The target is a SEC-C domain-containing protein from Cytophagaceae.

Target sequence: MINGIGLFKKEAKYINDHFPTLAYAEEENGHPFIYGEILLTDPENELLDSYLIKIVPTDNYPLSFPKVFERGGRIPINVDWHVFPDGHCCLMSIPQETLTCKKGITLVWFIEQEVIPYFYNQKHRELFGYFLKERSHGNKGHIEFFQEKFNTTDLDFIVKMLHFIAKKKEPKNTDKCFCGGTSKYKKCHRTLYREFQLFDTGEILLYVKLIQKYIIAQGS

Starting minibinder: NKKFRKEIISLMIKLFKKYGFDTGDDFDFDDEKEIKEIIKKVYKKLNKEDQFALRFLWRLFLKFR

A model of the two together, with the target as the first chain:
């Protein structure tokens, strides 16, 4: 089995073929990385701007995103600017990253679908003073992910649904949905149930605890 | 996506108005061809900073169309 660093290295060696302004390199200790420029272009493919970046592997790639660093000093190291304290870019909430990675990712997909859009959002803030795509950071951001997925702000309902999903006993397609509504499971929450099956039971229960802690904090 | 698209359109309208282009009530801001035609008319009249902003907004509009 190729480990996460090895898989990253295999994919990164050909990154220039897909992104001519990005290149593969290695640290002196042999640790692989990608460096270069993310290009922002207008619809006529004329350059608007670029960001100098470095992409480094994580040990469990492709089950987590590589870390992306903006190296040109253009983006403050601040969670409100979607940058973690260690300087790497915050591309999405942790639960969404986990689901995304479990569905399968490649470096080309990752750069196209997550890295490039992040930098367009950063450029929007530079030009207009606010992020076009805005989400809360930390626990509130995790809460917002679940509220969006379940299409409700009712956190007690979400906790009950997650407990059911954690049992890993899928309903029959024609059963009444486990949400307590009148629709059949197939037409109601089957897509959500099956997506969340990608989480291990322990991960689901960890999120339940996070949501319950948030509920208590809001009630005080 | 509709929220992001609406915000992008709002920013483009502000640029058009800044340079005297009033689109009127019957202009279809969901019609990419009509927006492109206004951009062609207004672009050279914008200063360089606003030209840059309009090119960027046009890219974003096409990403969220």
């Amino acid at each position: 089995m190729i480990n996460g660093i090895g898989l990253f290295k295999k994919e990164a060696k050909y990154i220039n073929d897909h992104f001519p302004t990005l290149a593969y390199a290695e640290e002196e200790n042999g640790h692989p990385f990608i460096y270069g420029e993310i290009l922002l272009t207008d619809p006529e493919n004329e350059l608007l701007d670029s960001y100098l970046i470095k992409i480094v592997p994580t040990d469990n790639y492709p089950l987590s995103f590589p870390k992306v660093f903006e190296r040109g000093g253009r983006i403050p190291i601040n969670v409100d600017w979607h940058v973690f304290p260690d300087g790497h870019c915050c591309l999405m909430s942790i639960p969404q990253e986990t689901l995304t990675c479990k569905k399968g990712i490649t470096l080309v997909w990752f750069i196209e679908q997550e890295v490039i859009p992040y930098f367009y959002n950063q450029k929007h803030r530079e030009l207009f003073g606010y992020f076009l795509k805005e989400r809360s950071h930390g626990n509130k951001g995790h809460i917002e992910f679940f509220q969006e997925k379940f299409n409700t702000t009712d956190l007690d309902f979400i906790v009950k649904m997650l407990h059911f999903i954690a049992k890993k006993k899928e309903p029959k397609n024609t059963d009444k949905c486990f949400c307590g509504g009148t629709s059949k499971y197939k037409k109601c929450h089957r897509t959500l149930y099956r997506e969340f099956q990608l989480f291990d039971t322990g991960e689901i229960l960890l999120y339940v605890k996070l949501i319950q802690k948030y509920i208590i904090a809001q009630g005080s | 996506n509709k929220k992001f698209r609406k915000e992008i359109i709002s920013l483009m309208i502000k640029l058009f108005k800044k340079y005297g282009f009033d689109t009127g009530d019957d202009f279809d801001f969901d019609d990419e061809k009509e927006i492109k035609e206004i951009i062609k008319k207004v672009y050279k009249k914008l200063n360089k900073e606003d030209q840059f902003a309009l090119r960027f907004l046009w890219r974003l509009f096409l990403k969220f169309r």

Every structure and binding outcome here is predicted from a modeled interface, not measured.

## Variant 1: F64Y

Binder F64, on helix 3, rests against target L132 and K133. Would the F64Y variant bind better or worse than the starting design, the first incumbent?

Result: Far worse, by prediction. The variant has no reliable placement on the target. The added hydroxyl may be poorly tolerated near nonpolar target L132.

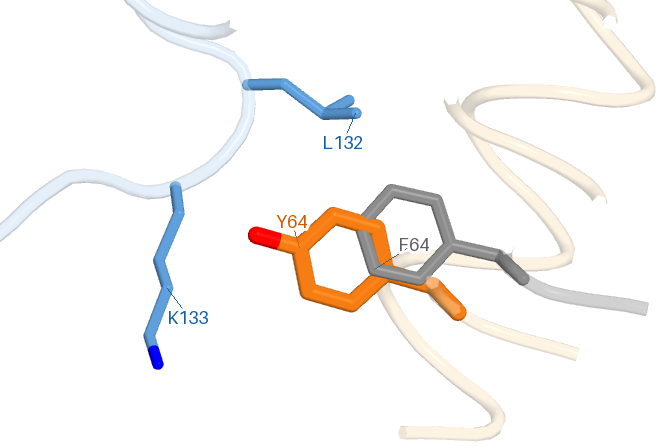
F64Y beside target L132 and K133, with the old side chain gray, the new one orange and target residues blue. The close-ups each come from a single predicted structure, whose polar contacts are dashed; the discussion ignores those that don't recur across predictions.

## Variant 2: F52Y/F56L/F64W

On binder helix 3, F52 and F56 both touch target L48, K123 and L127, and F56 also reaches Y120, H124 and F128. Binder F64 meets target L132 and K133. What happens to affinity when F52Y/F56L/F64W is introduced?

Result: Predicted affinity falls. Y52 adds hydrogen bonds to target K123 and the L48 backbone, but L56 loses target H124 and F128, and W64 loses L132. The lost packing may outweigh the new bonds.

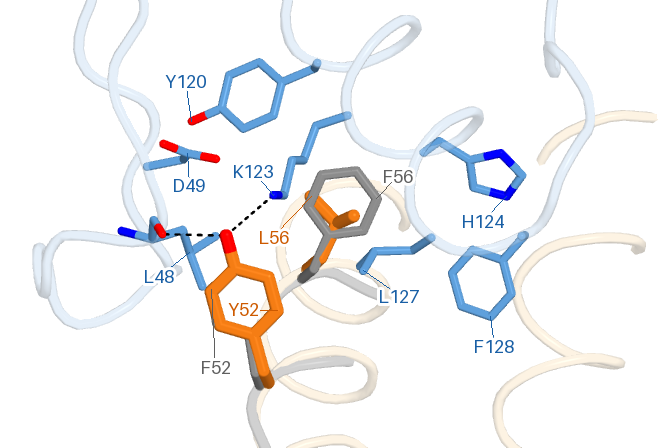
F56L and F52Y among target L48, Y120, K123, H124, L127 and F128.

## Variant 3: F64N

The binder's F64 ring lies against target L132 and K133. How would binding shift with F64N?

Result: It would likely weaken sharply. No dependable bound structure emerges. Small, polar asparagine is presumably a poor substitute for a nonpolar ring here.

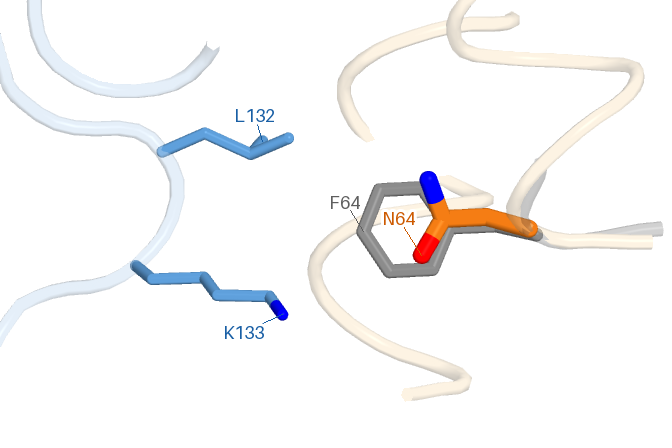
F64N, overlaid on the incumbent's pose, near target L132 and K133.

## Variant 4: F4M/F52L/R55Y

Binder F4, on helix 1, touches target L132 and K133, while F52 touches L48, K123 and L127. Binder R55, on helix 3, forms a salt bridge with target D42, hydrogen-bonds to the L47 backbone and leans on L48. What is the effect of F4M/F52L/R55Y?

Result: Very unfavourable: predicted binding suffers, and the binder's position becomes uncertain. Tyrosine cannot keep the salt bridge, a plausible cost, though no change is isolated.

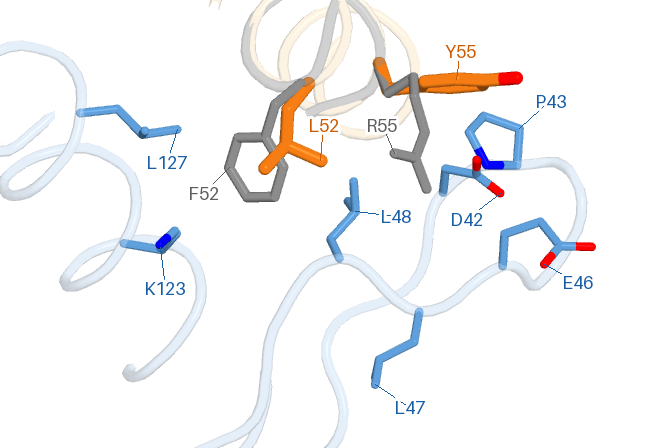
R55Y and F52L, overlaid on the incumbent's pose, near target D42, L47, L48, K123 and L127.

## Variant 5: F4I

Binder F4 sits against target L132 and K133. Does F4I strengthen the binder's hold?

Result: Yes, predicted binding strengthens, and this variant becomes the incumbent. I4 keeps the same partners, while binder F64 loses touch with target L132. A compact, branched side chain may fit more easily, but the contacts do not explain the gain.

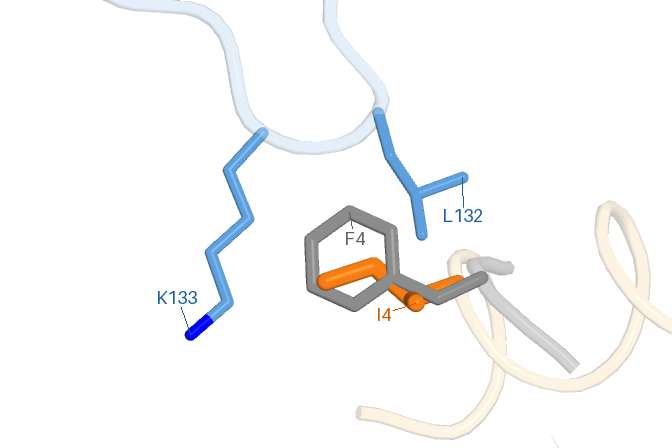
F4I beside target L132 and K133.

## Variant 6: I8L/L11F/F52M

On binder helix 1, I8 touches target L132, and L11 touches H124 and F128. Binder F52 meets target L48, K123 and L127. Would I8L/L11F/F52M bind better or worse than the incumbent?

Result: Far worse in the model, with no trustworthy arrangement of the complex. All the replacements are hydrophobic, which suggests that shape matters at one or more of these positions.

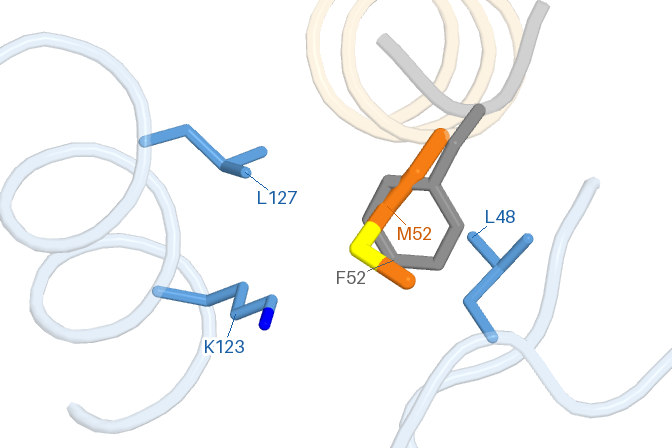
F52M beside target L48, K123 and L127.

## Variant 7: A53L/L57W/L60D

On binder helix 3, A53 only grazes target F128, L57 rests on that same ring, and L60 meets target Y120. What happens to affinity with A53L/L57W/L60D?

Result: Computed affinity falls steeply, and the binder cannot be placed reliably. Crowding near target F128 or an unpaired charge near Y120 could be responsible.

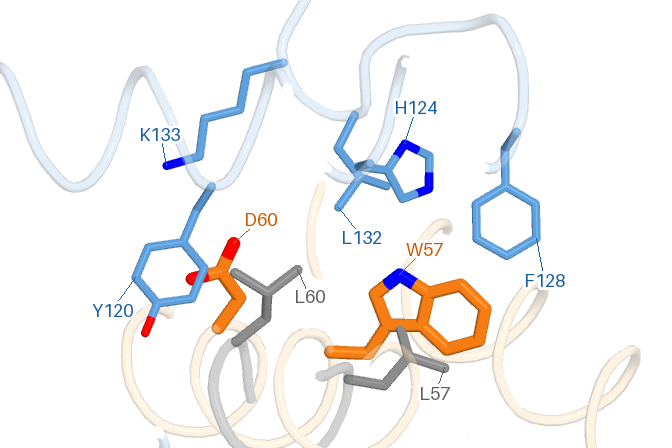
L60D and L57W near target Y120, H124, F128 and L132.

## Variant 8: F52Y

Binder F52 nestles among target L48, K123 and L127. How would binding shift with F52Y alone?

Result: It would likely weaken greatly, and no credible pose is found. The hydroxyl may disturb a mostly nonpolar contact. Yet Y52 forms hydrogen bonds in variant 2, so its effect seems to depend on the surrounding sequence.

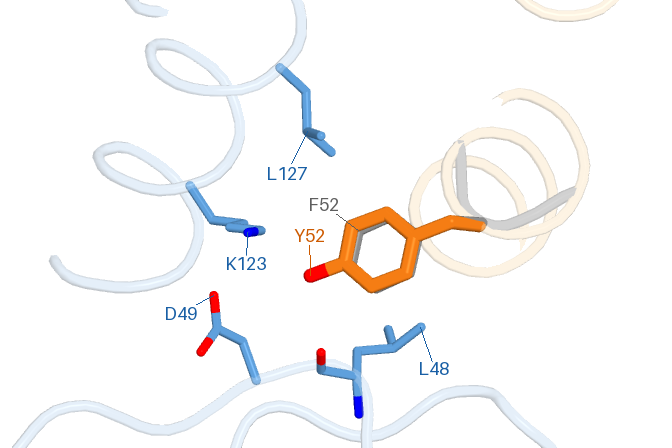
F52Y, overlaid on the incumbent's pose, near target L48, D49, K123 and L127.

## Variant 9: R59Y

Binder R59, on helix 3, hydrogen-bonds to the backbone of target T41 and D42 and lies against D42, P43 and Y120. What is the effect of R59Y?

Result: Unfavourable: modeled binding suffers badly. Y59 still touches target P43 and Y120 but loses the backbone bonds, and binder L60 trades target Y120 for L132. Arginine's long, flexible side chain probably reaches backbone carbonyls that tyrosine cannot.

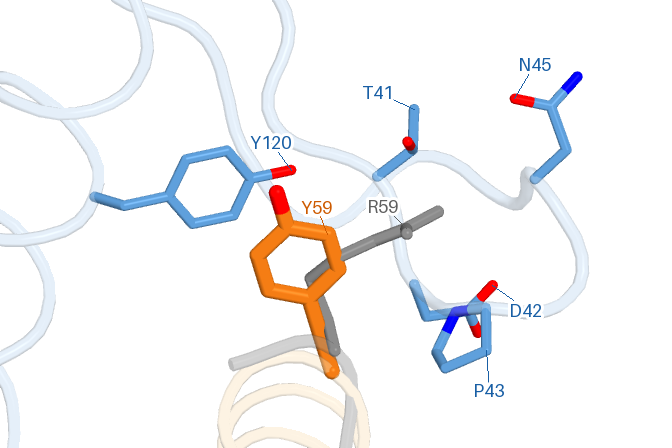
R59Y among target T41, D42, P43 and Y120.

## Variant 10: F56M

Binder F56 spans target L48, Y120, K123, H124, L127 and F128. Does F56M tighten the binder's grip?

Result: No, predicted binding gets weaker. M56 loses target H124 and F128 while keeping the rest. L56 shows the same loss in variant 2, so reduced coverage of this target helix may be the cost.

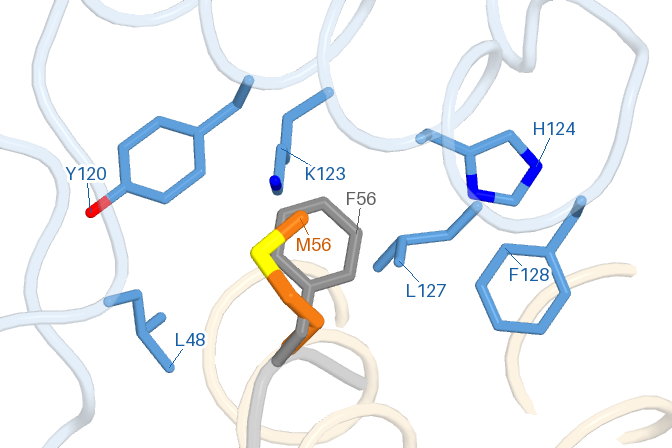
F56M among target L48, Y120, K123, H124, L127 and F128.

## Variant 11: L11D

Binder L11 leans on target H124 and F128. Would L11D bind better or worse than the incumbent?

Result: Better, by prediction, making F4I/L11D the incumbent. D11 hydrogen-bonds to target H124 and Y130 and touches F128 and Y130. Binder E7 moves its hydrogen bond from target Y130 to the K133 backbone, and binder F56 loses target F128. Aspartate probably helps by engaging polar groups on the histidine and tyrosine rings, which leucine cannot do.

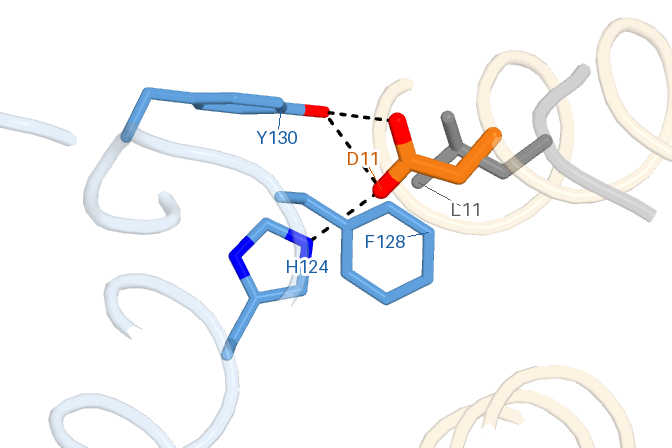
L11D beside target H124, F128 and Y130.

## Variant 12: F52L/L57H/K63R

On binder helix 3, F52 touches target L48, K123 and L127, L57 touches target F128, and K63 touches target Y120. What happens to affinity with F52L/L57H/K63R?

Result: Expected affinity drops sharply, and the bound geometry is too uncertain to read. F52L also appears in variant 4, casting suspicion on removing that ring, but the other changes may contribute.

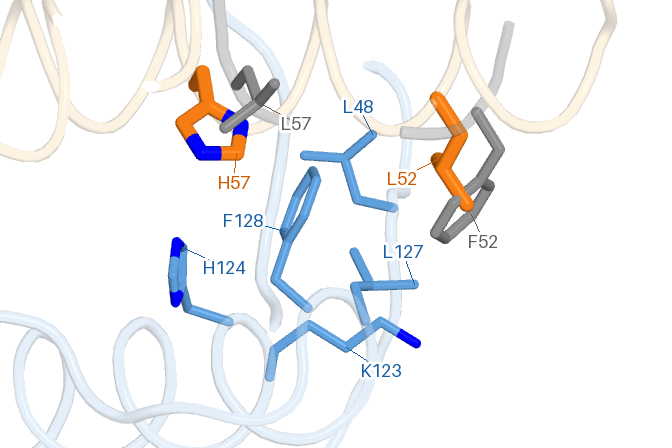
F52L and L57H near target L48, K123, L127 and F128.

## Variant 13: D11F/F52Y/F56E

Binder D11 hydrogen-bonds to target H124 and Y130, while binder F52 and F56 together cover target L48, Y120, K123, H124 and L127. How would binding shift with D11F/F52Y/F56E?

Result: It would likely weaken severely, and no convincing complex emerges. Removing the aspartate's bonds, repeating F52Y and placing a charge beside target leucines could each hurt.

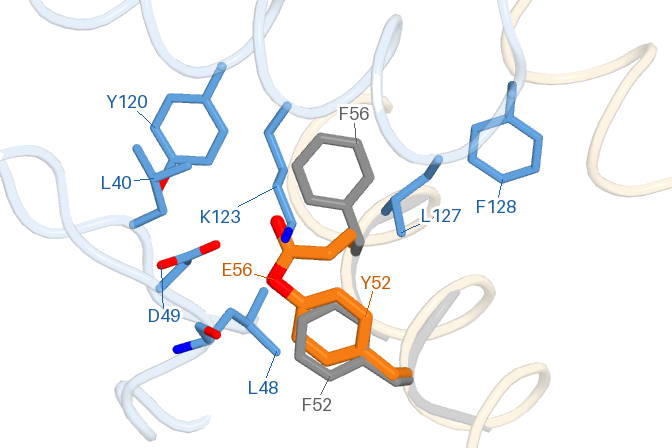
F56E and F52Y, overlaid on the incumbent's pose, near target L48, Y120, K123 and L127.

## Variant 14: R59H

Binder R59 bonds to the backbone of target T41 and D42, alongside P43 and Y120. What is the effect of R59H?

Result: Strongly unfavourable for predicted binding. H59 keeps the bond to target T41, adds one to Y120 and touches L48, but loses the D42 backbone bond. Binder R55 also loses target L48 and its salt bridge with D42. As with R59Y, a looser hold on this target loop is the likely reason.

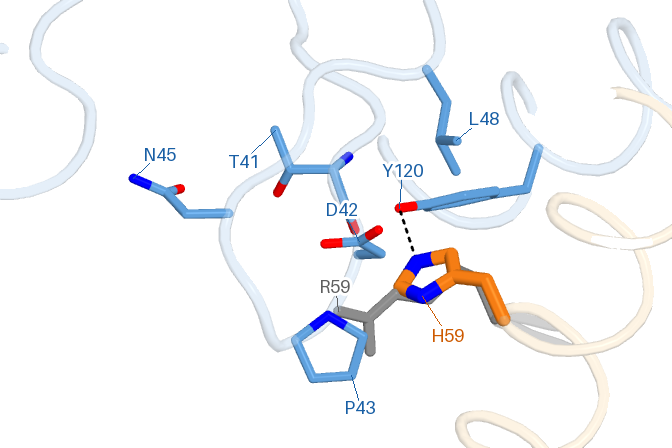
R59H among target T41, D42, P43, L48 and Y120.

## Variant 15: A53K/F56L/L60I

Binder A53 skims target F128. Binder F56 covers target L48, Y120, K123, H124 and L127, and binder L60 meets Y120 and H124. Does A53K/F56L/L60I strengthen the binder's hold?

Result: Yes, computed binding strengthens, and this variant becomes the incumbent. K53 lies against target L127 and F128, L56 gives up only L127, and I60 adds L132. Lysine's long hydrocarbon stem may cover what the smaller leucine leaves open. Position 56 also retains target H124, unlike in variants 2 and 10. No single change can take the credit.

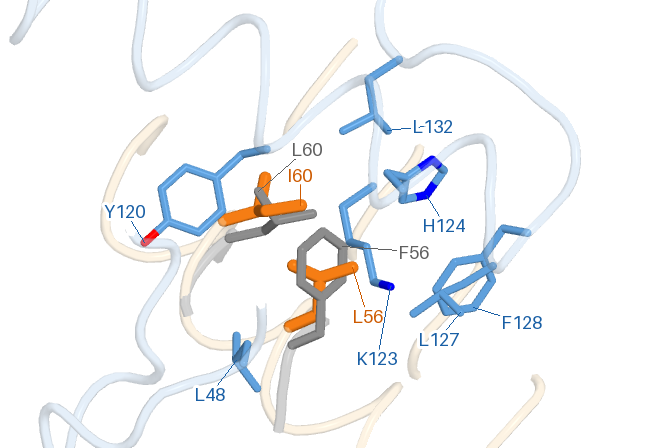
F56L and L60I among target L48, Y120, K123, H124, L127 and L132.

## What this target wants

The best design carries F4I/L11D/A53K/F56L/L60I and is predicted to bind far better than the start, with a confidently modeled interface.

Final sequence: NKKIRKEIISDMIKLFKKYGFDTGDDFDFDDEKEIKEIIKKVYKKLNKEDQFKLRLLWRIFLKFR

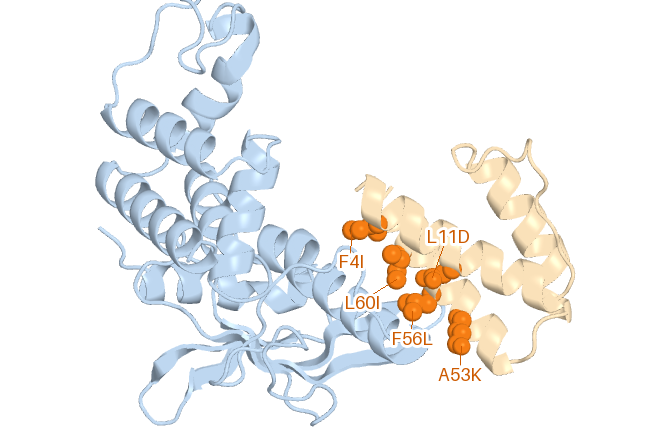
The final complex, target pale blue and binder pale orange, with side chains that differ from the start as orange spheres.

The predictions favor hydrophobic packing from binder helix 3 against target L48 and the helix running from Y120 to F128. On the binder, that means phenylalanine at 52 and leucine at 57, with K53, L56 and I60 adopted as a set. At the target loop around D42, they favor arginines at binder 55 and 59 for a salt bridge and backbone hydrogen bonds, while binder W58 and L62 rest on target P43.

On binder helix 1, the predictions favor isoleucines at 4 and 8 against target L132, and aspartate at 11 to hydrogen-bond with target H124 and Y130.

They disfavor tyrosine or histidine at binder 59, tyrosine or asparagine at 64, and F52Y or F56M alone, so even conservative changes can be costly. Acidic residues at 56 or 60 and replacements at 8, 55 or 57 also look risky, although that evidence comes only from combined changes.